A nanobody against an L7Ae-like ribosomal protein

The target is the 50S ribosomal protein L7Ae-like protein from Bacillota, or possibly one domain of it: MPHRLDKSQKVVGAKQTLKAIEAGEAELVYLAQNADEHVTGPIRRECEANGIDIVEVETMTELGKACSIEVGAAVATVIKPTFS

The starting binder is a nanobody (VHH): QVQLQESGGGLVQAGGSLRLSCAASGGTSSLIVMAWFRQAPGKAREFAAGIVLEIGLLDYEDSVKGRFTISRDNAKNTMYLQMNSLKPEDTAVYYCAAIGRSRTARVRNIGDYNYWGKGTQVTVSS

The two are predicted to dock like this:
């Protein structure tokens, strides 16, 4: 694994993910399978339209935990690394 | 090409522990998910535990949660499965598997896994 992955930035939530997709900053999007399709459906469509790969994880609880938050997360996004 | 090699299987008494290793080699920078599947005699191969590599998300099937723990050593490109409090029903061939970059990667879906090890036998006697 490249060492730079430990420096990846993440955003959490559908609103922040949509902003990242629109800005061309989204590297990889994570969706919880037990999340409301009303929340995840629009994200999936935007990912397909923009050629962004999706990882589907089992639960919002585990996705929230991976993002270091106390509540569940329906969506999280890794931001493309910047090199300068 | 990514290659996966399991080791650490064996015979152990119920209540005992084993640690499995899965060494990954080849173009491993493209891997997104690694997981352990297991196949008990006469049964289908099923998901046991997995890790989403970049974010460290751990996913355990209910029957192993609390007893099995995934860890990894990124310097060695190796994933481990610590199996504690082993039961006879844990007897199976354990397979290391991985998903590379793809349009959609579903952690629990066996059909999305591109790379497979040859398996290592774990036998738990009563």
């Amino acid at each position: 694994m490249p060492h730079r992955l430990d420096k990846s930035q993440k955003v959490v939530g559908a609103k922040q993910t949509l902003k990242a997709i629109e800005a061309g900053e989204a590297e990889l999007v994570y969706l919880a399978q037990n999340a409301d399709e009303h929340v995840t459906g629009p994200i999936r469509r935007e990912c397909e339209a923009n050629g962004i790969d999706i990882v589907e994880v089992e639960t919002m609880t585990e996705l929230g935990k991976a993002c270091s938050i106390e509540v569940g997360a329906a969506v999280a996004t890794v931001i493309k690394p910047t090199f300068s | 090409q990514v290659q996966l090699q399991e080791s650490g299987g064996g015979l152990v008494q119920a209540g005992g522990s084993l640690r499995l290793s899965c060494a990954a080699s080849g173009g491993t920078s493209s891997l997104i998910v690694m997981a352990w599947f297991r196949q008990a005699p006469g049964k289908a191969r099923e998901f046991a535990a997995g890790i989403v590599l970049e974010i460290g998300l751990l996913d355990y099937e209910d029957s192993v949660k609390g007893r099995f723990t995934i860890s990894r050593d990124n310097a060695k490109n190796t994933m481990y499965l610590q199996m504690n409090s082993l039961k006879p029903e844990d007897t199976a061939v354990y397979y290391c598997a991985a998903i590379g970059r793809s349009r959609t990667a579903r952690v629990r879906n066996i059909g999305d896994y591109n790379y497979w090890g040859k398996g290592t036998q774990v036998t738990v006697s009563s």

The site centers on target strand residues I54 to V57, with acidic D53 and E58 at either end. The binder's CDR3 pairs with this strand through backbone hydrogen bonds, while CDR2 rests against target Y30, V78 and helical residues E62, L63 and A66. Numbering runs sequentially along each chain and follows no antibody scheme.

All structures and outcomes here are computed predictions, not laboratory measurements. Each step makes one or more replacements in the parent, the best binder so far, and is compared with it.

Step 1 makes R106E in CDR3, where the arginine lies against target E56. The replacement is predicted to diminish binding and is dropped. The glutamate still meets E56, while binder T104 loses its contact there. Placing one negative charge beside another is the likely cost.

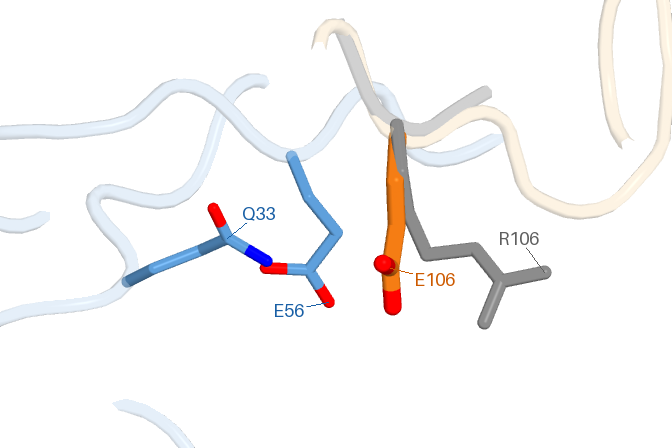
R106E near target Q33 and E56, with the old side chain in gray, the new one in orange and target residues in blue. The close-ups each come from a single predicted structure, whose polar contacts are dashed; a bond that most other predictions lack is treated as absent in the text.

Step 2 is T104S+G111S, both in CDR3. T104 rests on target E56, and G111 has no stable contact. Predicted binding is essentially unchanged, so the parent stays. S104 only grazes target I54, S111 makes no lasting contact, and binder I55 moves off target K10. The separate effects of the two serines cannot be read from this pair.

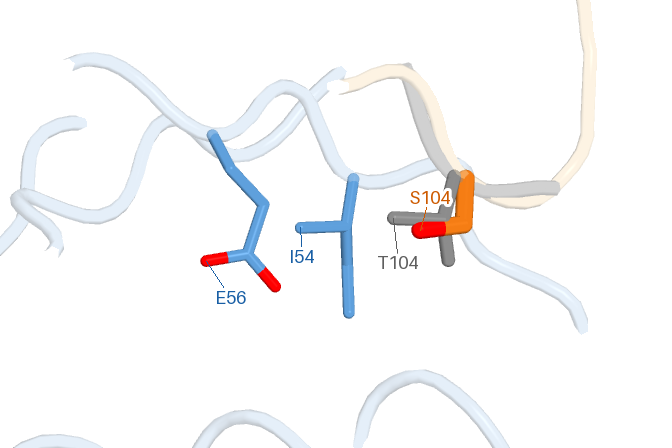
T104S beside target I54 and E56.

Step 3 makes S29T in CDR1, where the serine brushes target P2. This leaves predicted binding about level and is not kept. The threonine lightly touches target M1 and P2, probably too marginal a contact for an added methyl group to matter.

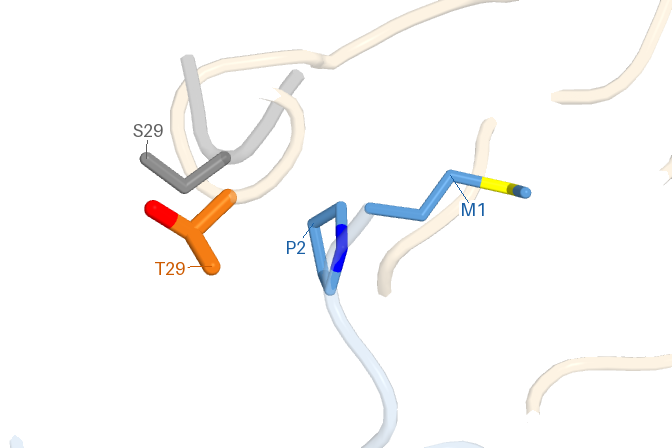
S29T with target M1 and P2.

In step 4, S102T alters a CDR3 serine that just reaches target D53. It is predicted to boost binding, and this design becomes the parent. T102 makes only light contact with target D53 and I54. Elsewhere, binder I55 leaves target K10, and binder D59 is no longer close to the like charge of target E58. The branched threonine may favor an extended backbone suited to strand pairing, and reduced repulsion may also help.

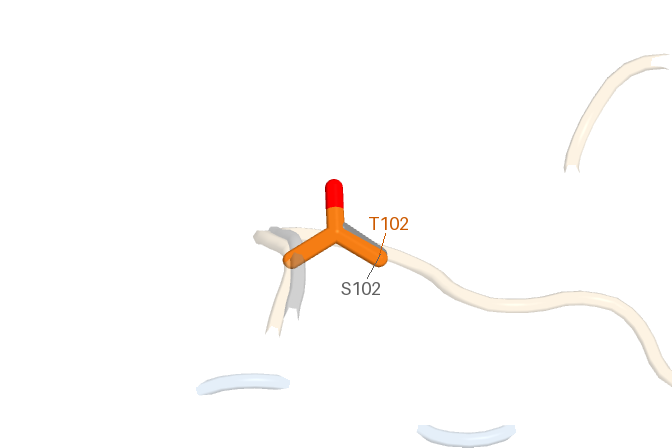
S102T, with no target residue near enough to be shown.

Step 5 combines L58Y+R103L. L58 in CDR2 grazes target E62. R103 in CDR3 forms a salt bridge with target D53, lies against G51 and hydrogen-bonds to its backbone, and pairs backbone to backbone with I54. The pair is predicted to diminish binding sharply and is discarded. Y58 still only grazes E62, while L103 retains just the backbone bond, and binder D59 again approaches target E58. Losing the arginine's side-chain interactions is the likelier cause, though this step does not isolate it.

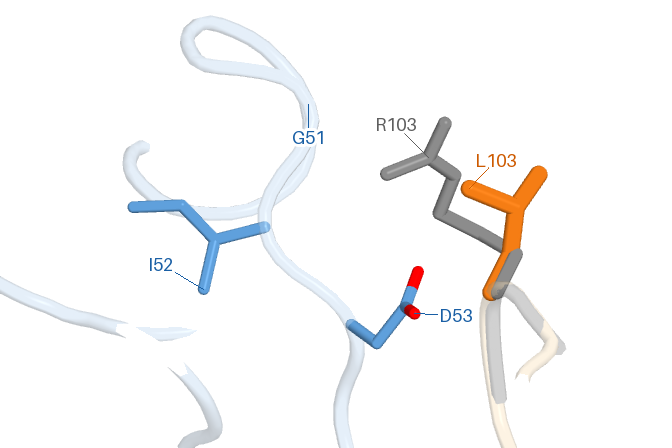
R103L beside target G51, I52 and D53.

Step 6 is E54I+V107W. Binder E54 in CDR2 hydrogen-bonds to target S8 and contacts L5 and V78. V107 in CDR3 pairs with the backbone of target E56 and sits against V57. Together the replacements are predicted to diminish binding greatly, and the parent stands. No reliable pose emerges, so there are no new contacts to read. A lost hydrogen bond, an oversized tryptophan or both could be responsible.

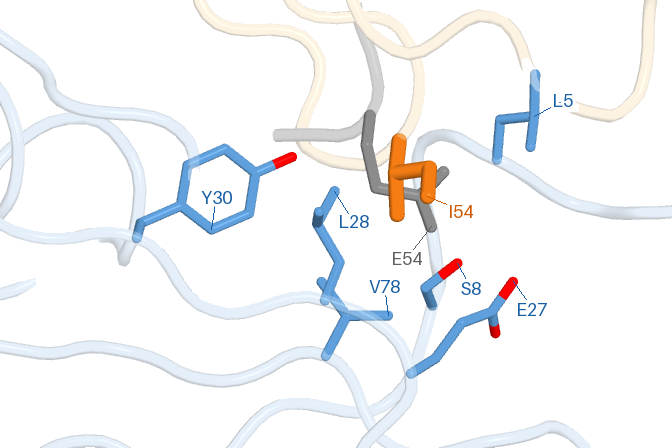
E54I among target L5, S8, E27, L28, Y30 and V78.

Step 7 makes R103F alone, replacing the arginine that engages target G51, D53 and I54. Predicted binding is strongly diminished, and the arginine stays. Phenylalanine keeps the backbone bond to I54 but loses the salt bridge and both interactions with G51, and binder D59 again lies near target E58. This acidic spot appears to need a positive, hydrogen-bonding side chain, which a hydrophobic ring cannot imitate.

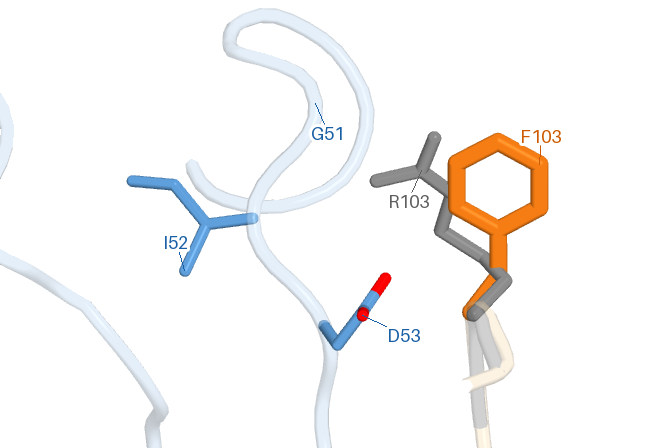
R103F beside target G51, I52 and D53.

Step 8, R103V+R108G, replaces that same arginine and another in CDR3 that lies against target E58. The combination is predicted to diminish binding severely and is dropped. The binder can no longer be placed with confidence. Removing two positive charges from an acidic site is a plausible reason, and glycine may also loosen the loop.

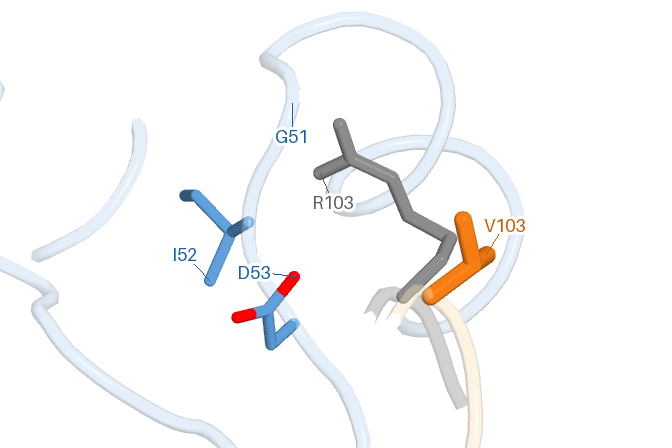
R103V beside target G51, I52 and D53.

Step 9 is T28L+I55L. T28 in CDR1 has no stable contact, while I55 in CDR2 sits against target Y30 and A66. The prediction is diminished binding, so neither is kept. L28 makes no lasting contact, and L55 retains both partners and adds target K10. Binder T104 gains contact with target I54, but binder D59 moves close to target E58. That repulsion may contribute, although the contacts do not clearly explain the result.

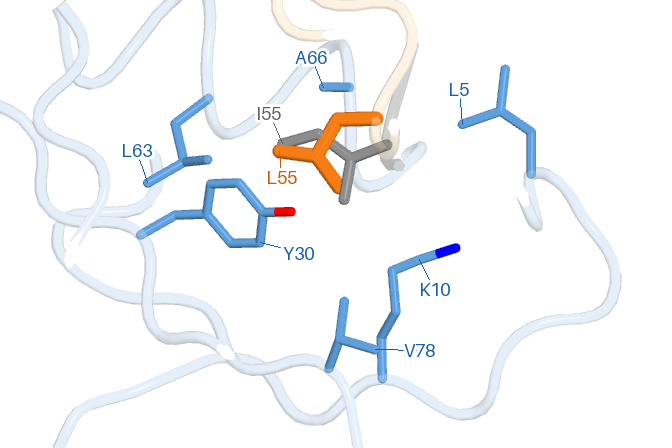
I55L among target L5, K10, Y30, L63, A66 and V78.

Step 10 makes T104S by itself, at the threonine resting on target E56. The replacement is predicted to boost binding and joins S102T in the new parent. The serine only skims target I54 and E56, and binder V52 loses contact with target V55, so added packing is not the explanation. A smaller polar residue may let the paired strands settle more easily. Step 2 differed in including G111S and lacking S102T, and either could account for its different outcome.

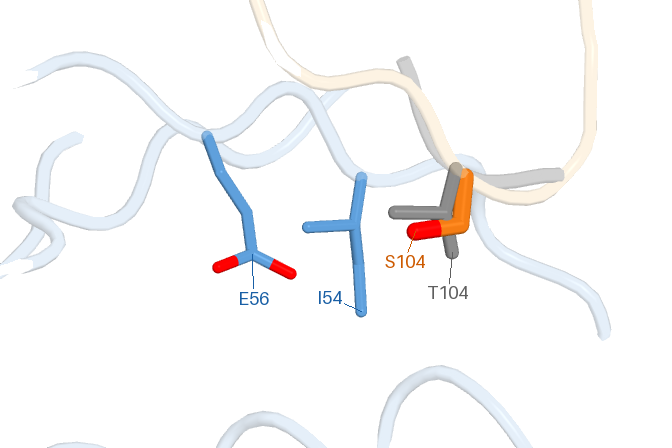
T104S with target I54 and E56.

Step 11 combines L58Y+S104A. L58 lightly touches target E62, as S104 does target I54 and E56. These replacements are predicted to diminish binding, and the parent is retained. Y58 remains at the fringe of E62, and A104 brushes only I54. The serine hydroxyl may be useful, but the tyrosine could equally be at fault.

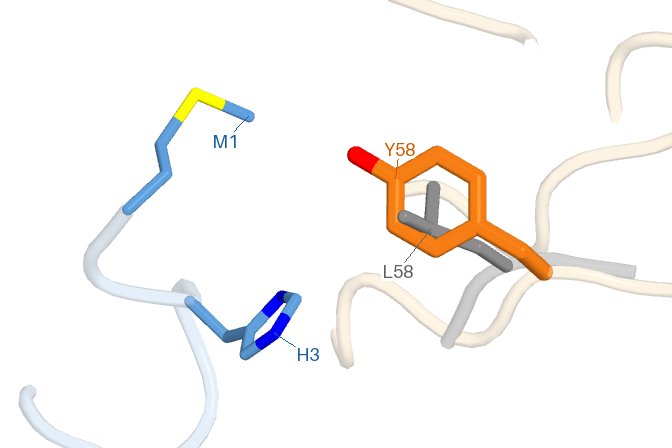
L58Y with target M1 and H3.

Step 12 is A105S+N114S, both in CDR3. A105 forms backbone hydrogen bonds with target I54 and E56, and N114 has no stable contact. A boost in binding is predicted, and both replacements pass into the parent. S105 keeps the same backbone bonds, and S114 likewise has no steady partner. The contacts do not explain the gain, and neither serine can be credited alone.

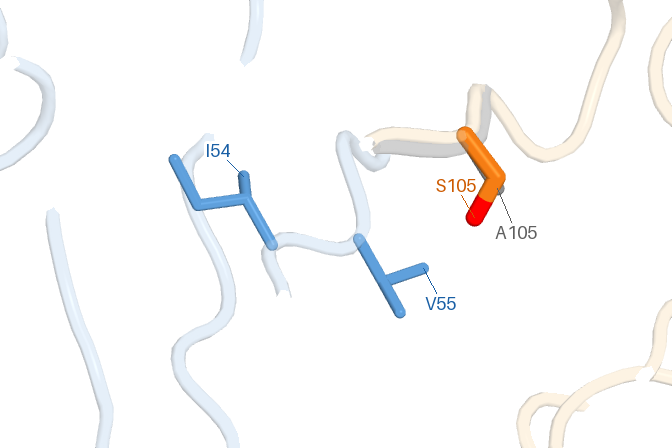
A105S beside target I54 and V55.

Step 13 makes L53G in CDR2, where the leucine now just reaches target P2. Removing the side chain is predicted to diminish binding, so leucine remains. The glycine grazes target Y30, and neighboring binder E54 loses its contact with target V78. The leucine may help hold CDR2 in a shape that flexible glycine supports less well.

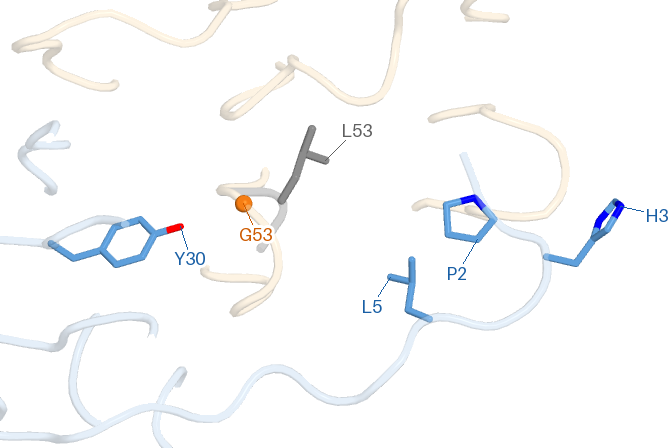
L53G near target P2, H3, L5 and Y30.

In step 14, S104V replaces the serine that skims target I54 and E56. Predicted binding diminishes, and the parent stands. Valine settles against E56 and binder S105 gains contact with target V55, but binder R106 loses the salt bridge it makes with E56 in the parent. Extra packing seems a poor exchange for that charge pair. Since serine also outperforms threonine here, a branched side chain may be unwelcome.

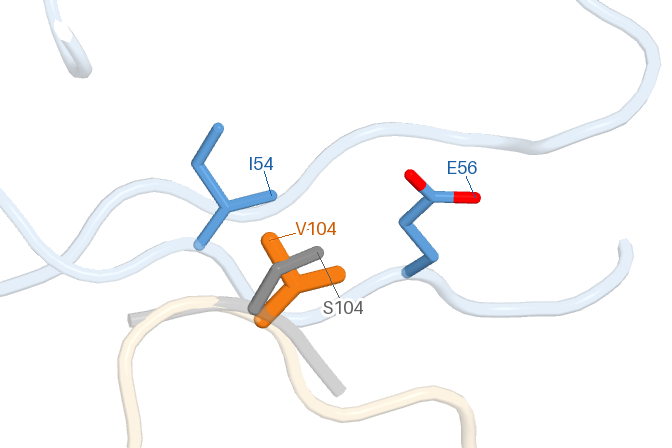
S104V beside target I54 and E56.

Step 15 is G56S+S105E. G56 in CDR2 has no stable contact, while S105 pairs with the backbone of target I54 and E56. The two are predicted to diminish binding heavily and are discarded. No dependable pose results. Glutamate may be too large or be repelled by the acidic strand, or CDR2 may need glycine's backbone freedom.

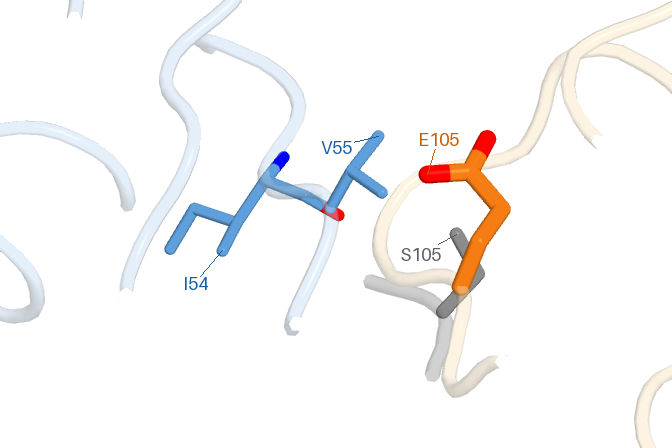
S105E beside target I54 and V55.

Step 16 makes T28R in CDR1, where the threonine now brushes target P2. Binding is predicted to stay much the same, and the parent is kept. The arginine finds no steady partner, which suggests that positive charge adds little without an acidic residue to meet.

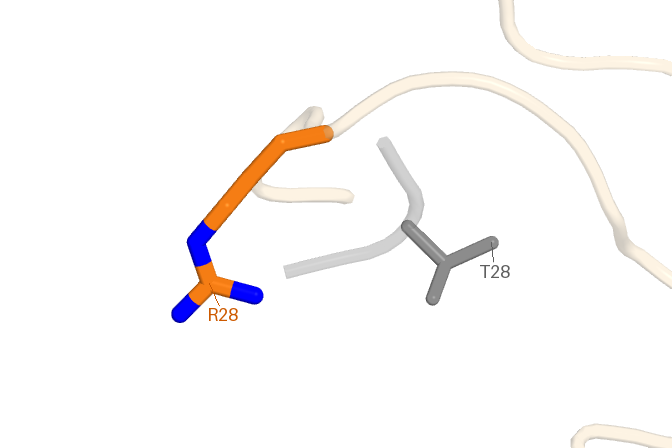
T28R, with the old binder overlaid on the new pose and no target residue near enough to be shown.

The best design carries S102T+T104S+A105S+N114S. Its interface is modelled with confidence, and it is predicted to bind far better than the starting nanobody: QVQLQESGGGLVQAGGSLRLSCAASGGTSSLIVMAWFRQAPGKAREFAAGIVLEIGLLDYEDSVKGRFTISRDNAKNTMYLQMNSLKPEDTAVYYCAAIGRTRSSRVRNIGDYSYWGKGTQVTVSS

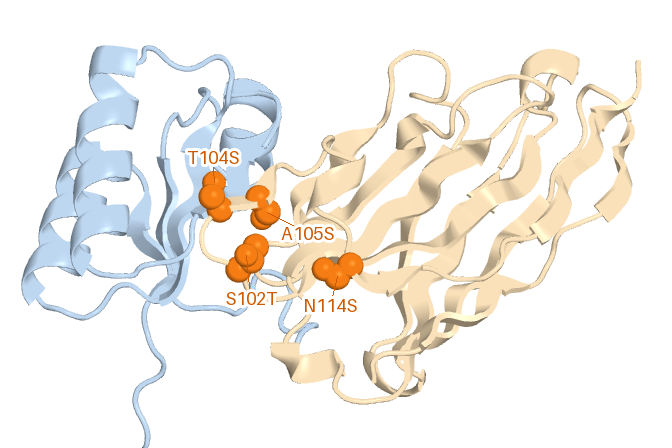
The whole final complex, with the target in pale blue, the binder in pale orange and the side chains that differ from the start as orange spheres.

The predictions favor a binder whose CDR3 pairs with target I54 and E56 through the backbone of positions 103, 105 and 107, and whose arginines meet the surrounding acids. Binder R101 bridges to target E27 and D53, R103 to D53 and R106 to E56, while R108 lies against E58. Single replacements support the need for arginine most strongly at 103, and argue against an acid at 106. Between the arginines, the favored residues are threonine at 102, serine at 104 and a small side chain at 105, where serine is tested only together with S114.

In CDR2, the favored design sets hydrophobic V52, I55 and L57 against target Y30, V57, L63 and A66, and binder E54 reaches target R4 and S8. The CDR1 replacements tried offer no predicted gain. The predictions discourage hydrophobic residues at binder position 103, valine at 104 and glycine at 53. Less certainly, because the evidence comes from paired replacements, they also discourage tyrosine at 58, glutamate at 105 and a bulky ring at 107. On this surface, they reward matched charges and an undisturbed strand pairing more than additional packing.